User: The target is the damage-inducible protein DinB from Hydrotalea: MKSLFISYAIYNQWANLQLIHVIQNLEPAKHHQIVVSSFPSIYSTLLHLLGAETIWWQRLREEPQTGWQLKDAGLSTSDVLNGLARQDTLWVEWMNGLNDEQLEKVILYKNSKKEYFEQPLWQILLHIFNHSTYHRGQLVTMLRQLGVTELPSTDYIQWVRI

The starting minibinder is: QVTIAEIVSIESDGDGYVTVRVRELGGDPDTDLYRRIPASKKDNEEDLEEIREDAAAIFEKRKQ

Folding the sequences together gives this model.
């Protein structure tokens, strides 16, 4: 079980880096250009990705849940991209210290509405990386609609073949 | 009628955090709940009581 989740964290990091490089080279005006999706732009989608990864990191560490307030911090696109890369490194480093017993532990937590939940740690981790995969699919589509023609693969199977 | 949650262990994770293990009174160890907290909070009675209350709410929810 541990090796699967370490692999998934490293894949998530790799896949985000592929798109980070594309977005860093994208014309800055396109970062905030409106494209019909779950979030209205590349920037807002990236901010959601960083926010979601940050919230779960904070929940698992009993930290103040400030990840959803990142939209109010005046972050540049570069700040968001660098933040995402750093957060992905934190996941990989933390995952290397886990074992199968810890992954099976049922974690109790509550959301911002004080609603109570319980999940095995492995389900939380699966959700985090699966959620990022969902929104990376949206980012790829948005980038194509913005005129990007050379997009790197973010497919899991492409990564494992390396 | 009353769901009572007790802390049965607090163990170091070796990364500046501890894992708090919580059990329903008379409960099966296989049904325990866990929460990670900073090691600096392991002796804070208010934080530990909140963990007991949160766990008790979840144990009660399981019965529905």
């Amino acid at each position: 079980m541990k090796s699967l989740f370490i692999s998934y964290a490293i894949y998530n990091q790799w896949a985000n880096l592929q798109l980070i490089h594309v977005i860093q080279n994208l014309e800055p005006a396109k970062h905030h250009q409106i494209v019909v999706s779950s979030f209205p732009s590349i920037y807002s989608t990236l901010l959601h990705l960083l926010g979601a990864e940050t919230i779960w990191w904070q929940r698992l560490r009993e930290e103040p849940q400030t990840g959803w307030q990142l939209k109010d911090a005046g972050l540049s696109t570069s700040d968001v991209l660098n933040g995402l890369a750093r957060q992905d490194t934190l996941w990989v480093e933390w995952m290397n210290g886990l074992n199968d017993e810890q992954l099976e532990k049922v974690i109790l937590y509550k959301n911002s509405k004080k609603e109570y939940f319980e999940q095995p740690l492995w389900q939380i981790l699966l959700h985090i990386f699966n959620h990022s995969t969902y929104h990376r699919g949206q980012l790829v589509t948005m980038l194509r609609q913005l005129g990007v023609t050379e997009l790197p693969s973010t497919d899991y199977i492409q990564w494992v073949r390396i | 009628q009353v769901t009572i949650a007790e802390i049965v262990s607090i163990e170091s994770d070796g990364d500046g955090y501890v894992t708090v293990r919580v059990r329903e009174l008379g409960g099966d160890p296989d049904t325990d709940l866990y929460r990670r907290i900073p090691a600096s909070k392991k002796d804070n009675e208010e934080d530990l009581e909140e963990i007991r209350e949160d766990a008790a709410a979840i144990f009660e929810k399981r019965k529905q």

How does it sit?

Expert: All structures and binding outcomes here are predictions, not measurements. The binder's third strand pairs with a target strand through backbone hydrogen bonds from Tyr34 to target Val106 and Leu108. Binder Tyr17 lies against target Arg61, and binder Arg35 forms a salt bridge with target Glu62. The binder's helix covers target Leu108, Lys110, Tyr116 and Glu118.

User: Binder Asp47, in the helix, has no stable target contact. What does Asp47 to Arg do to engagement?

Expert: Probably little. Arg47 forms a salt bridge with target Glu62, but binder Tyr17 loses a hydrogen bond to target Glu63, perhaps offsetting it. The starting design remains the incumbent, the best so far.

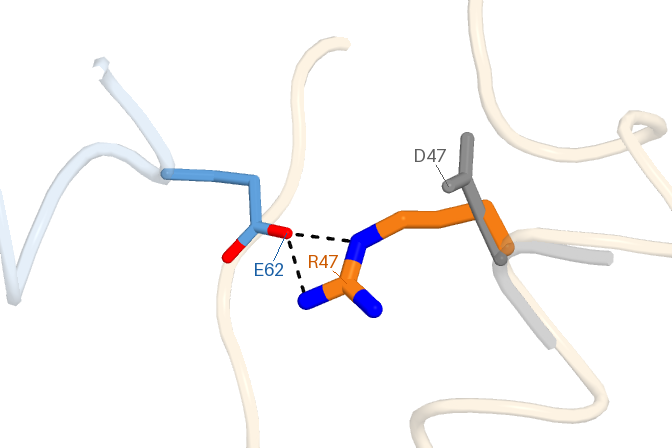
Asp47 to Arg beside target Glu62, with the old side chain gray, the new one orange and target residues blue. The close-ups each come from a single predicted structure, whose polar contacts are dashed; only those that persist from model to model count as bonds in the text.

User: Binder Tyr17 hydrogen-bonds to target Arg61 and Glu63, and binder Glu50 pairs with target Lys110. True or false: Tyr17 to Arg with Glu50 to Gln would cost binding.

Expert: True, predicted binding falls sharply, leaving no reliable pose. Repulsion from target Arg61 or the lost salt bridge could be responsible.

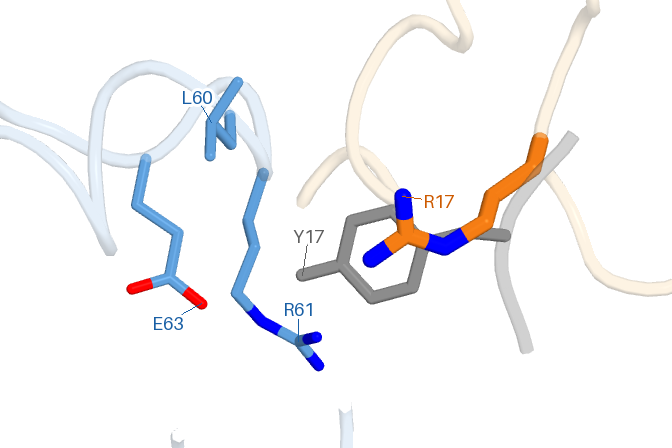
Tyr17 to Arg, overlaid on the earlier pose, with target Leu60, Arg61 and Glu63.

User: Binder Pro38 grazes target Arg61 and Glu62, while binder Asp54 bonds with target Lys110 and Tyr116. Does Pro38 to Tyr with Asp54 to Ala improve recognition?

Expert: Yes, predicted recognition improves, making this the incumbent. Tyr38 makes only glancing contact. Ala54 rests against target Tyr116, which now hydrogen-bonds to binder Glu50. A small nonpolar residue may suit that ring, though neither mutation is tested alone.

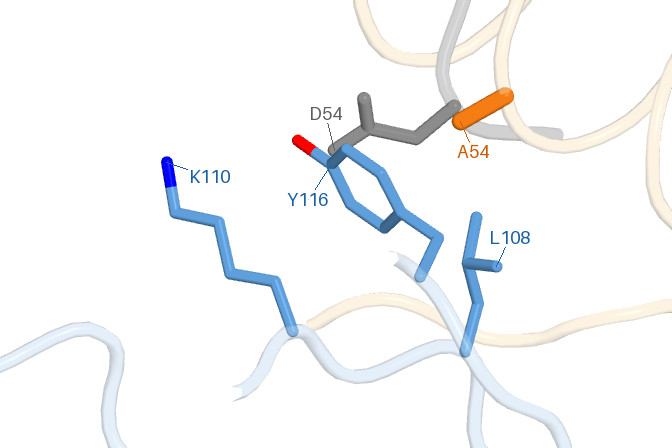
Asp54 to Ala, with target Leu108, Lys110 and Tyr116.

User: Binder Asp47 still has no steady partner. Which binds more tightly, the new incumbent or its Asp47 to Arg variant?

Expert: The incumbent, by a wide predicted margin. The variant has no dependable placement, and the contacts don't explain why a previously neutral mutation now hurts.

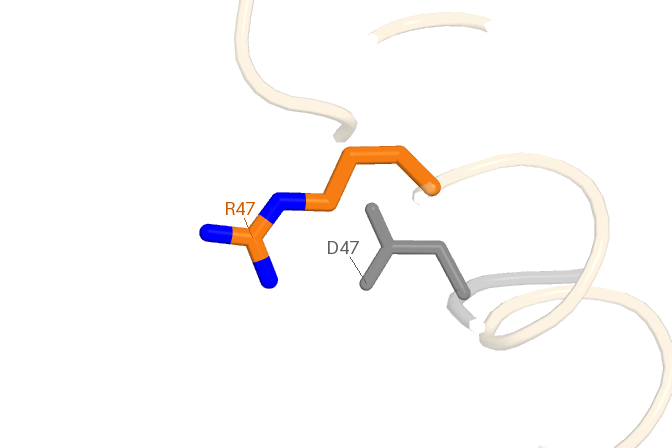
Asp47 to Arg, overlaid on the earlier pose, with no target residue close enough to draw.

User: Binder Arg35 and Ile37 both touch target Glu62, and Arg35 also contacts target Leu108 and Tyr116. Is Arg35 to Ile with Ile37 to Asn expected to increase affinity?

Expert: No; a large decrease is expected, with no clear pose. Isoleucine cannot keep the salt bridge, and asparagine is a poorer strand former, so either could contribute.

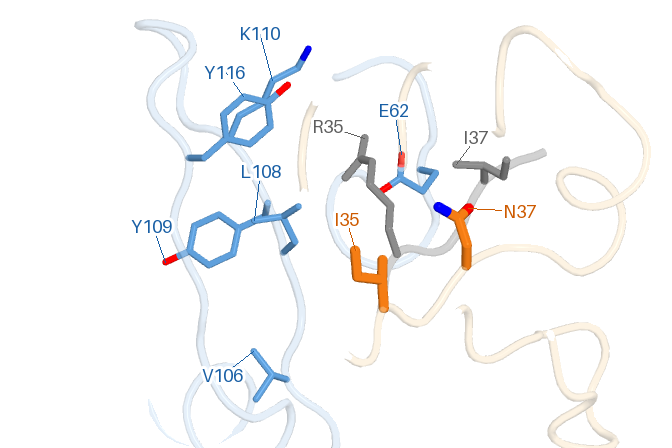
Arg35 to Ile and Ile37 to Asn, with target Glu62, Leu108, Lys110 and Tyr116.

User: Binder Ser12, in the first strand, has no stable contact, and binder Arg36 sits near the like-charged target Arg61. Predict the consequence of Ser12 to Pro with Arg36 to Ser.

Expert: Probably much weaker engagement, with no settled pose. Removing a repulsive charge seems benign, so I suspect proline disrupts the binder's sheet.

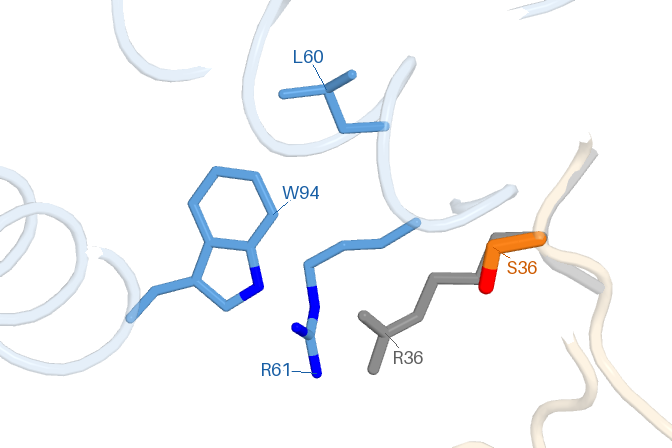
Arg36 to Ser, overlaid on the earlier pose, with target Leu60, Arg61 and Trp94.

User: Binder Leu25, in a loop, makes no lasting target contact. True or false: Leu25 to Val would cost binding.

Expert: False; it gains predicted binding and becomes the incumbent. Val25 has no steady partner either. Binder Tyr38 gains a hydrogen bond to the backbone of target Glu62, while binder Tyr17 loses one to target Glu63. The benefit is presumably indirect.

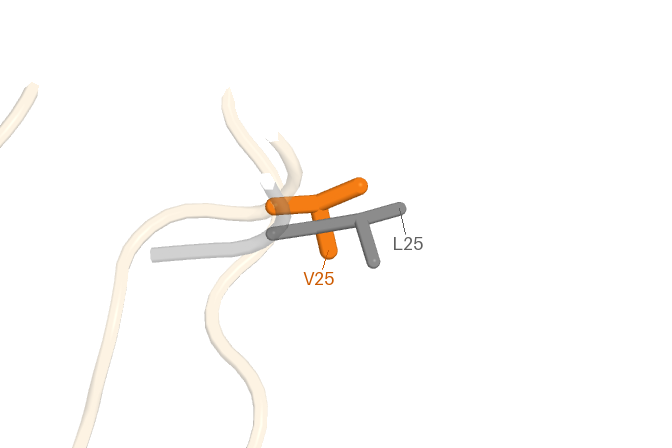
Leu25 to Val, with no target residue close enough to draw.

User: Binder Tyr17 holds target Arg61, binder Arg35 pairs with target Glu62, and binder Lys61 currently lacks a steady partner. Do Tyr17 to Phe, Arg35 to Phe and Lys61 to Ala together improve recognition?

Expert: No, predicted recognition worsens greatly, and the pose becomes uncertain. The phenylalanines remove a hydrogen-bonding hydroxyl and a positive charge, both plausibly important against this charged patch.

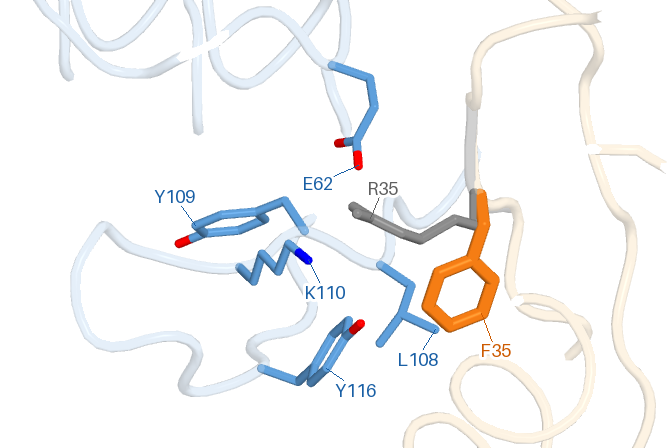
Arg35 to Phe, overlaid on the earlier pose, with target Glu62, Leu108, Lys110 and Tyr116.

User: Take that unpartnered helix lysine alone. Which binds more tightly, the Lys61 to Arg design or the incumbent?

Expert: The incumbent is predicted to, by far. The variant keeps its charge yet finds no convincing pose, which the contacts leave unexplained.

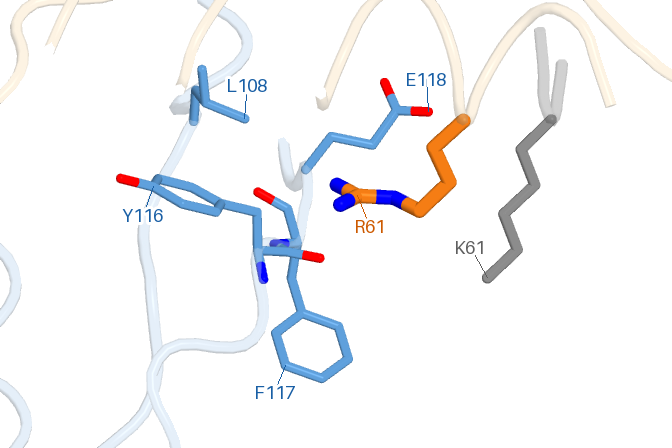
Lys61 to Arg, overlaid on the earlier pose, with target Leu108, Tyr116, Phe117 and Glu118.

User: Binder Asp32, in the loop before the third strand, only brushes target Val106. Is Asp32 to Ile expected to increase affinity?

Expert: No; a steep decrease is expected, without a trustworthy pose. Aspartate often stabilizes turns, so isoleucine might distort the approach to the pairing strand.

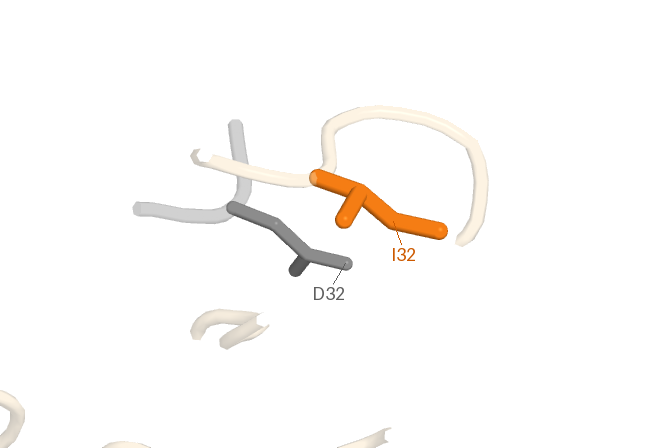
Asp32 to Ile, overlaid on the earlier pose, with no target residue close enough to draw.

User: Binder Tyr17 hydrogen-bonds to the backbone of target Arg61, and binder Arg62 pairs with target Glu118. Predict the consequence of Tyr17 to Phe with Arg62 to Leu.

Expert: Probably far weaker engagement, with no reliable docking. Each mutation removes a polar link, and either loss might be decisive.

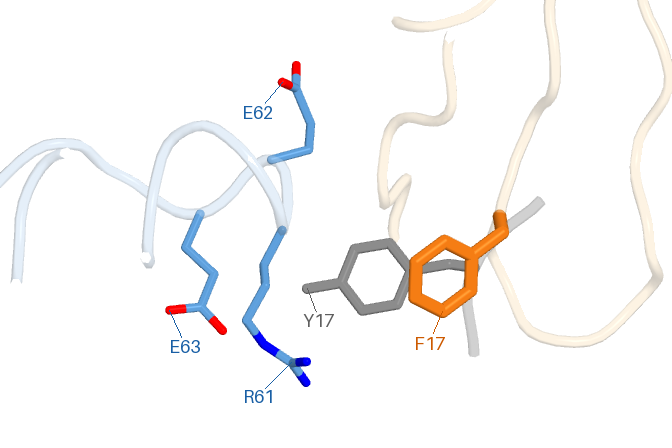
Tyr17 to Phe, overlaid on the earlier pose, with target Arg61, Glu62 and Glu63.

User: Binder Arg36 lies near target Arg61, binder Tyr38 bonds to target Glu62's backbone, and binder Ile58 touches target Phe117 and Glu118. True or false: combining Arg36 to Ser, Tyr38 to Pro and Ile58 to Val would cost binding.

Expert: False; predicted binding improves, and all three enter the incumbent. Val58 nestles against target Leu108, Tyr116 and Glu118, and the restored Pro38 against target Glu62. Ser36 makes little contact, but binder Asp15 gains a salt bridge to target Arg61, possibly helped by the removal of a nearby positive charge. Credit cannot be divided, though the result adds suspicion to the earlier Ser12 to Pro.

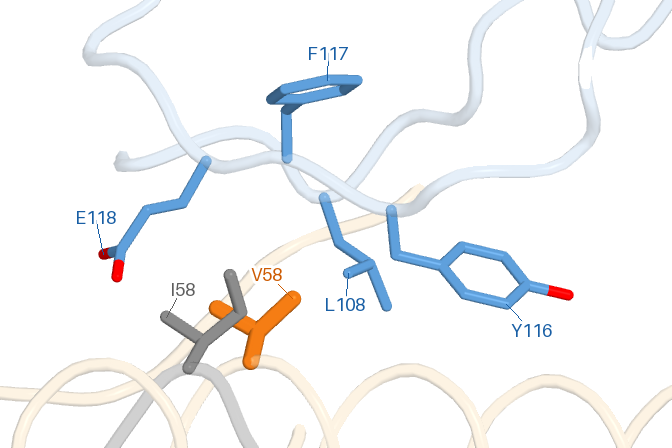
Ile58 to Val, with target Leu108, Tyr116, Phe117 and Glu118.

User: Binder Arg35 pairs with target Glu62 but sits near the positive target Lys110. Does Arg35 to Gln improve recognition?

Expert: No, modelled recognition worsens. Gln35 hydrogen-bonds to target Glu62 and touches target Leu108, while binder Tyr17 loses its bond to target Arg61's backbone. A neutral hydrogen bond seems a poor substitute for the salt bridge.

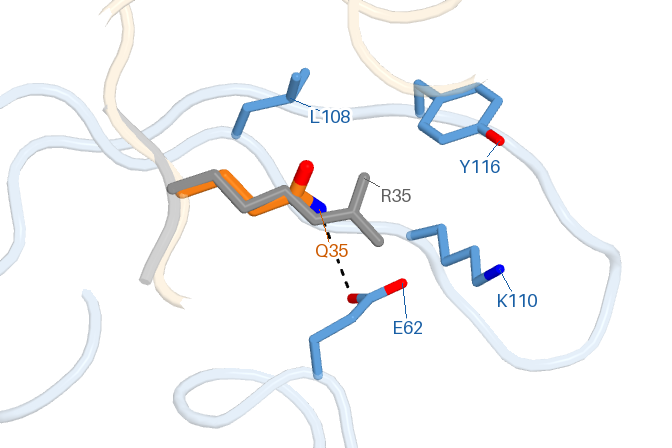
Arg35 to Gln, with target Glu62, Leu108, Lys110 and Tyr116.

User: In the binder's loops, Asp15 pairs with target Arg61 and Lys41 grazes target Glu62. Which binds more tightly, the incumbent or a design with Asp15 to Glu and Lys41 to Ile?

Expert: The incumbent, by a large computed margin. Neither new residue keeps a stable target contact. The longer glutamate may misplace its charge, and isoleucine removes a positive charge near target Glu62.

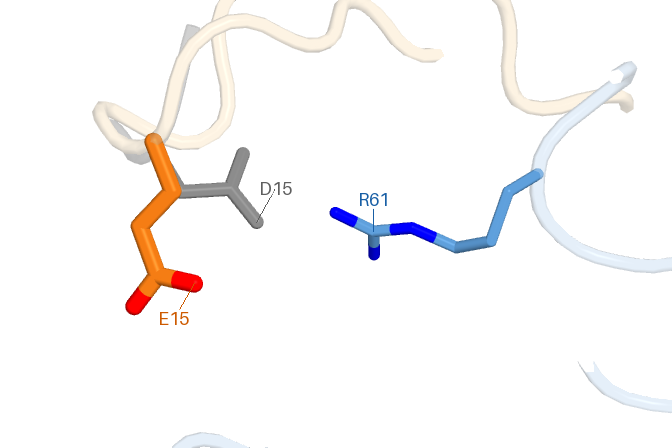
Asp15 to Glu, with target Arg61.

User: Binder Ser36 skims target Leu60 and Glu62, binder Lys41 skims that same glutamate, and binder Lys61 now bonds to target Tyr116's backbone. Are Ser36 to Ala, Lys41 to Ala and Lys61 to Arg together expected to increase affinity?

Expert: No; a decrease is expected. Ala36 stays marginal, Ala41 loses contact, and the new arginine keeps the backbone bond. These small shifts explain little, although Lys61 to Arg also hurts alone in an earlier design.

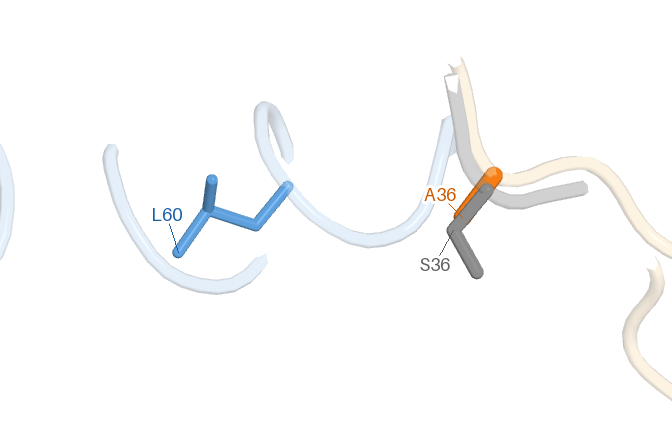
Ser36 to Ala, with target Leu60.

User: Binder Asp47 has no steady contact in this incumbent either. Predict the consequence of Asp47 to Arg here.

Expert: Probably stronger engagement, and this becomes the incumbent. Binder Arg47 and Lys41 both gain salt bridges to target Glu62, joining binder Arg35. That cluster may explain the gain, but the same mutation is neutral or very harmful in earlier designs, so its value apparently depends on the surrounding sequence.

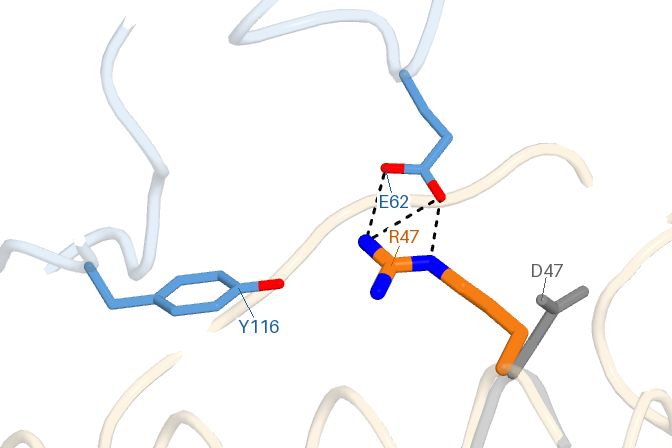
Asp47 to Arg, with target Glu62 and Tyr116.

User: Which design is best overall?

Expert: This last incumbent: QVTIAEIVSIESDGDGYVTVRVREVGGDPDTDLYRSIPASKKDNEERLEEIREAAAAVFEKRKQ

It carries Leu25 to Val, Arg36 to Ser, Asp47 to Arg, Asp54 to Ala and Ile58 to Val. Its predicted binding is far better than the starting design's, with a confidently modelled interface.

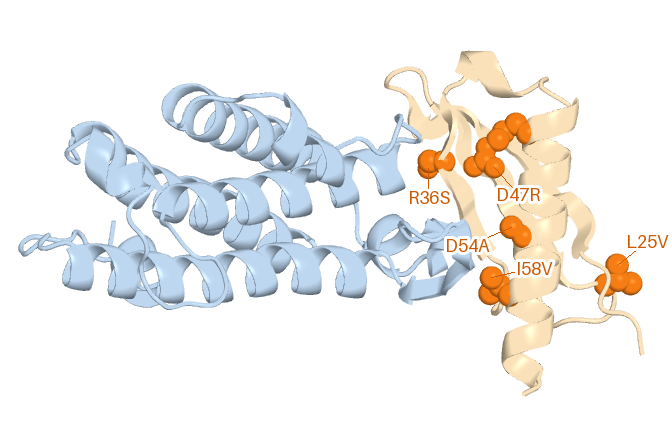
The final complex, with the target pale blue, the binder pale orange and side chains that differ from the start as orange spheres.

User: What does this target want from a binder?

Expert: The predictions favor a strand that pairs with target Val106 and Leu108 through binder Tyr34, with binder Leu33 packed alongside. Compact nonpolar residues at binder positions 54 and 58 cover target Leu108 and Tyr116, though each arrives with other mutations. Further along the helix, binder Lys61 bonds to target Tyr116's backbone, and binder Arg62 pairs with target Glu118.

They also favor complementary charges. Target Arg61 takes binder Asp15 and the hydrogen-bonding Tyr17, with a small, neutral serine at binder position 36. Target Glu62 takes binder Arg35, Lys41 and, in this final setting, Arg47.

They disfavor stripping those polar partners, proline in the binder's first strand and isoleucine at binder position 32, with the clearest evidence at positions 35 and 32, each mutated alone. Even a conservative swap such as binder Lys61 to Arg can cost predicted binding.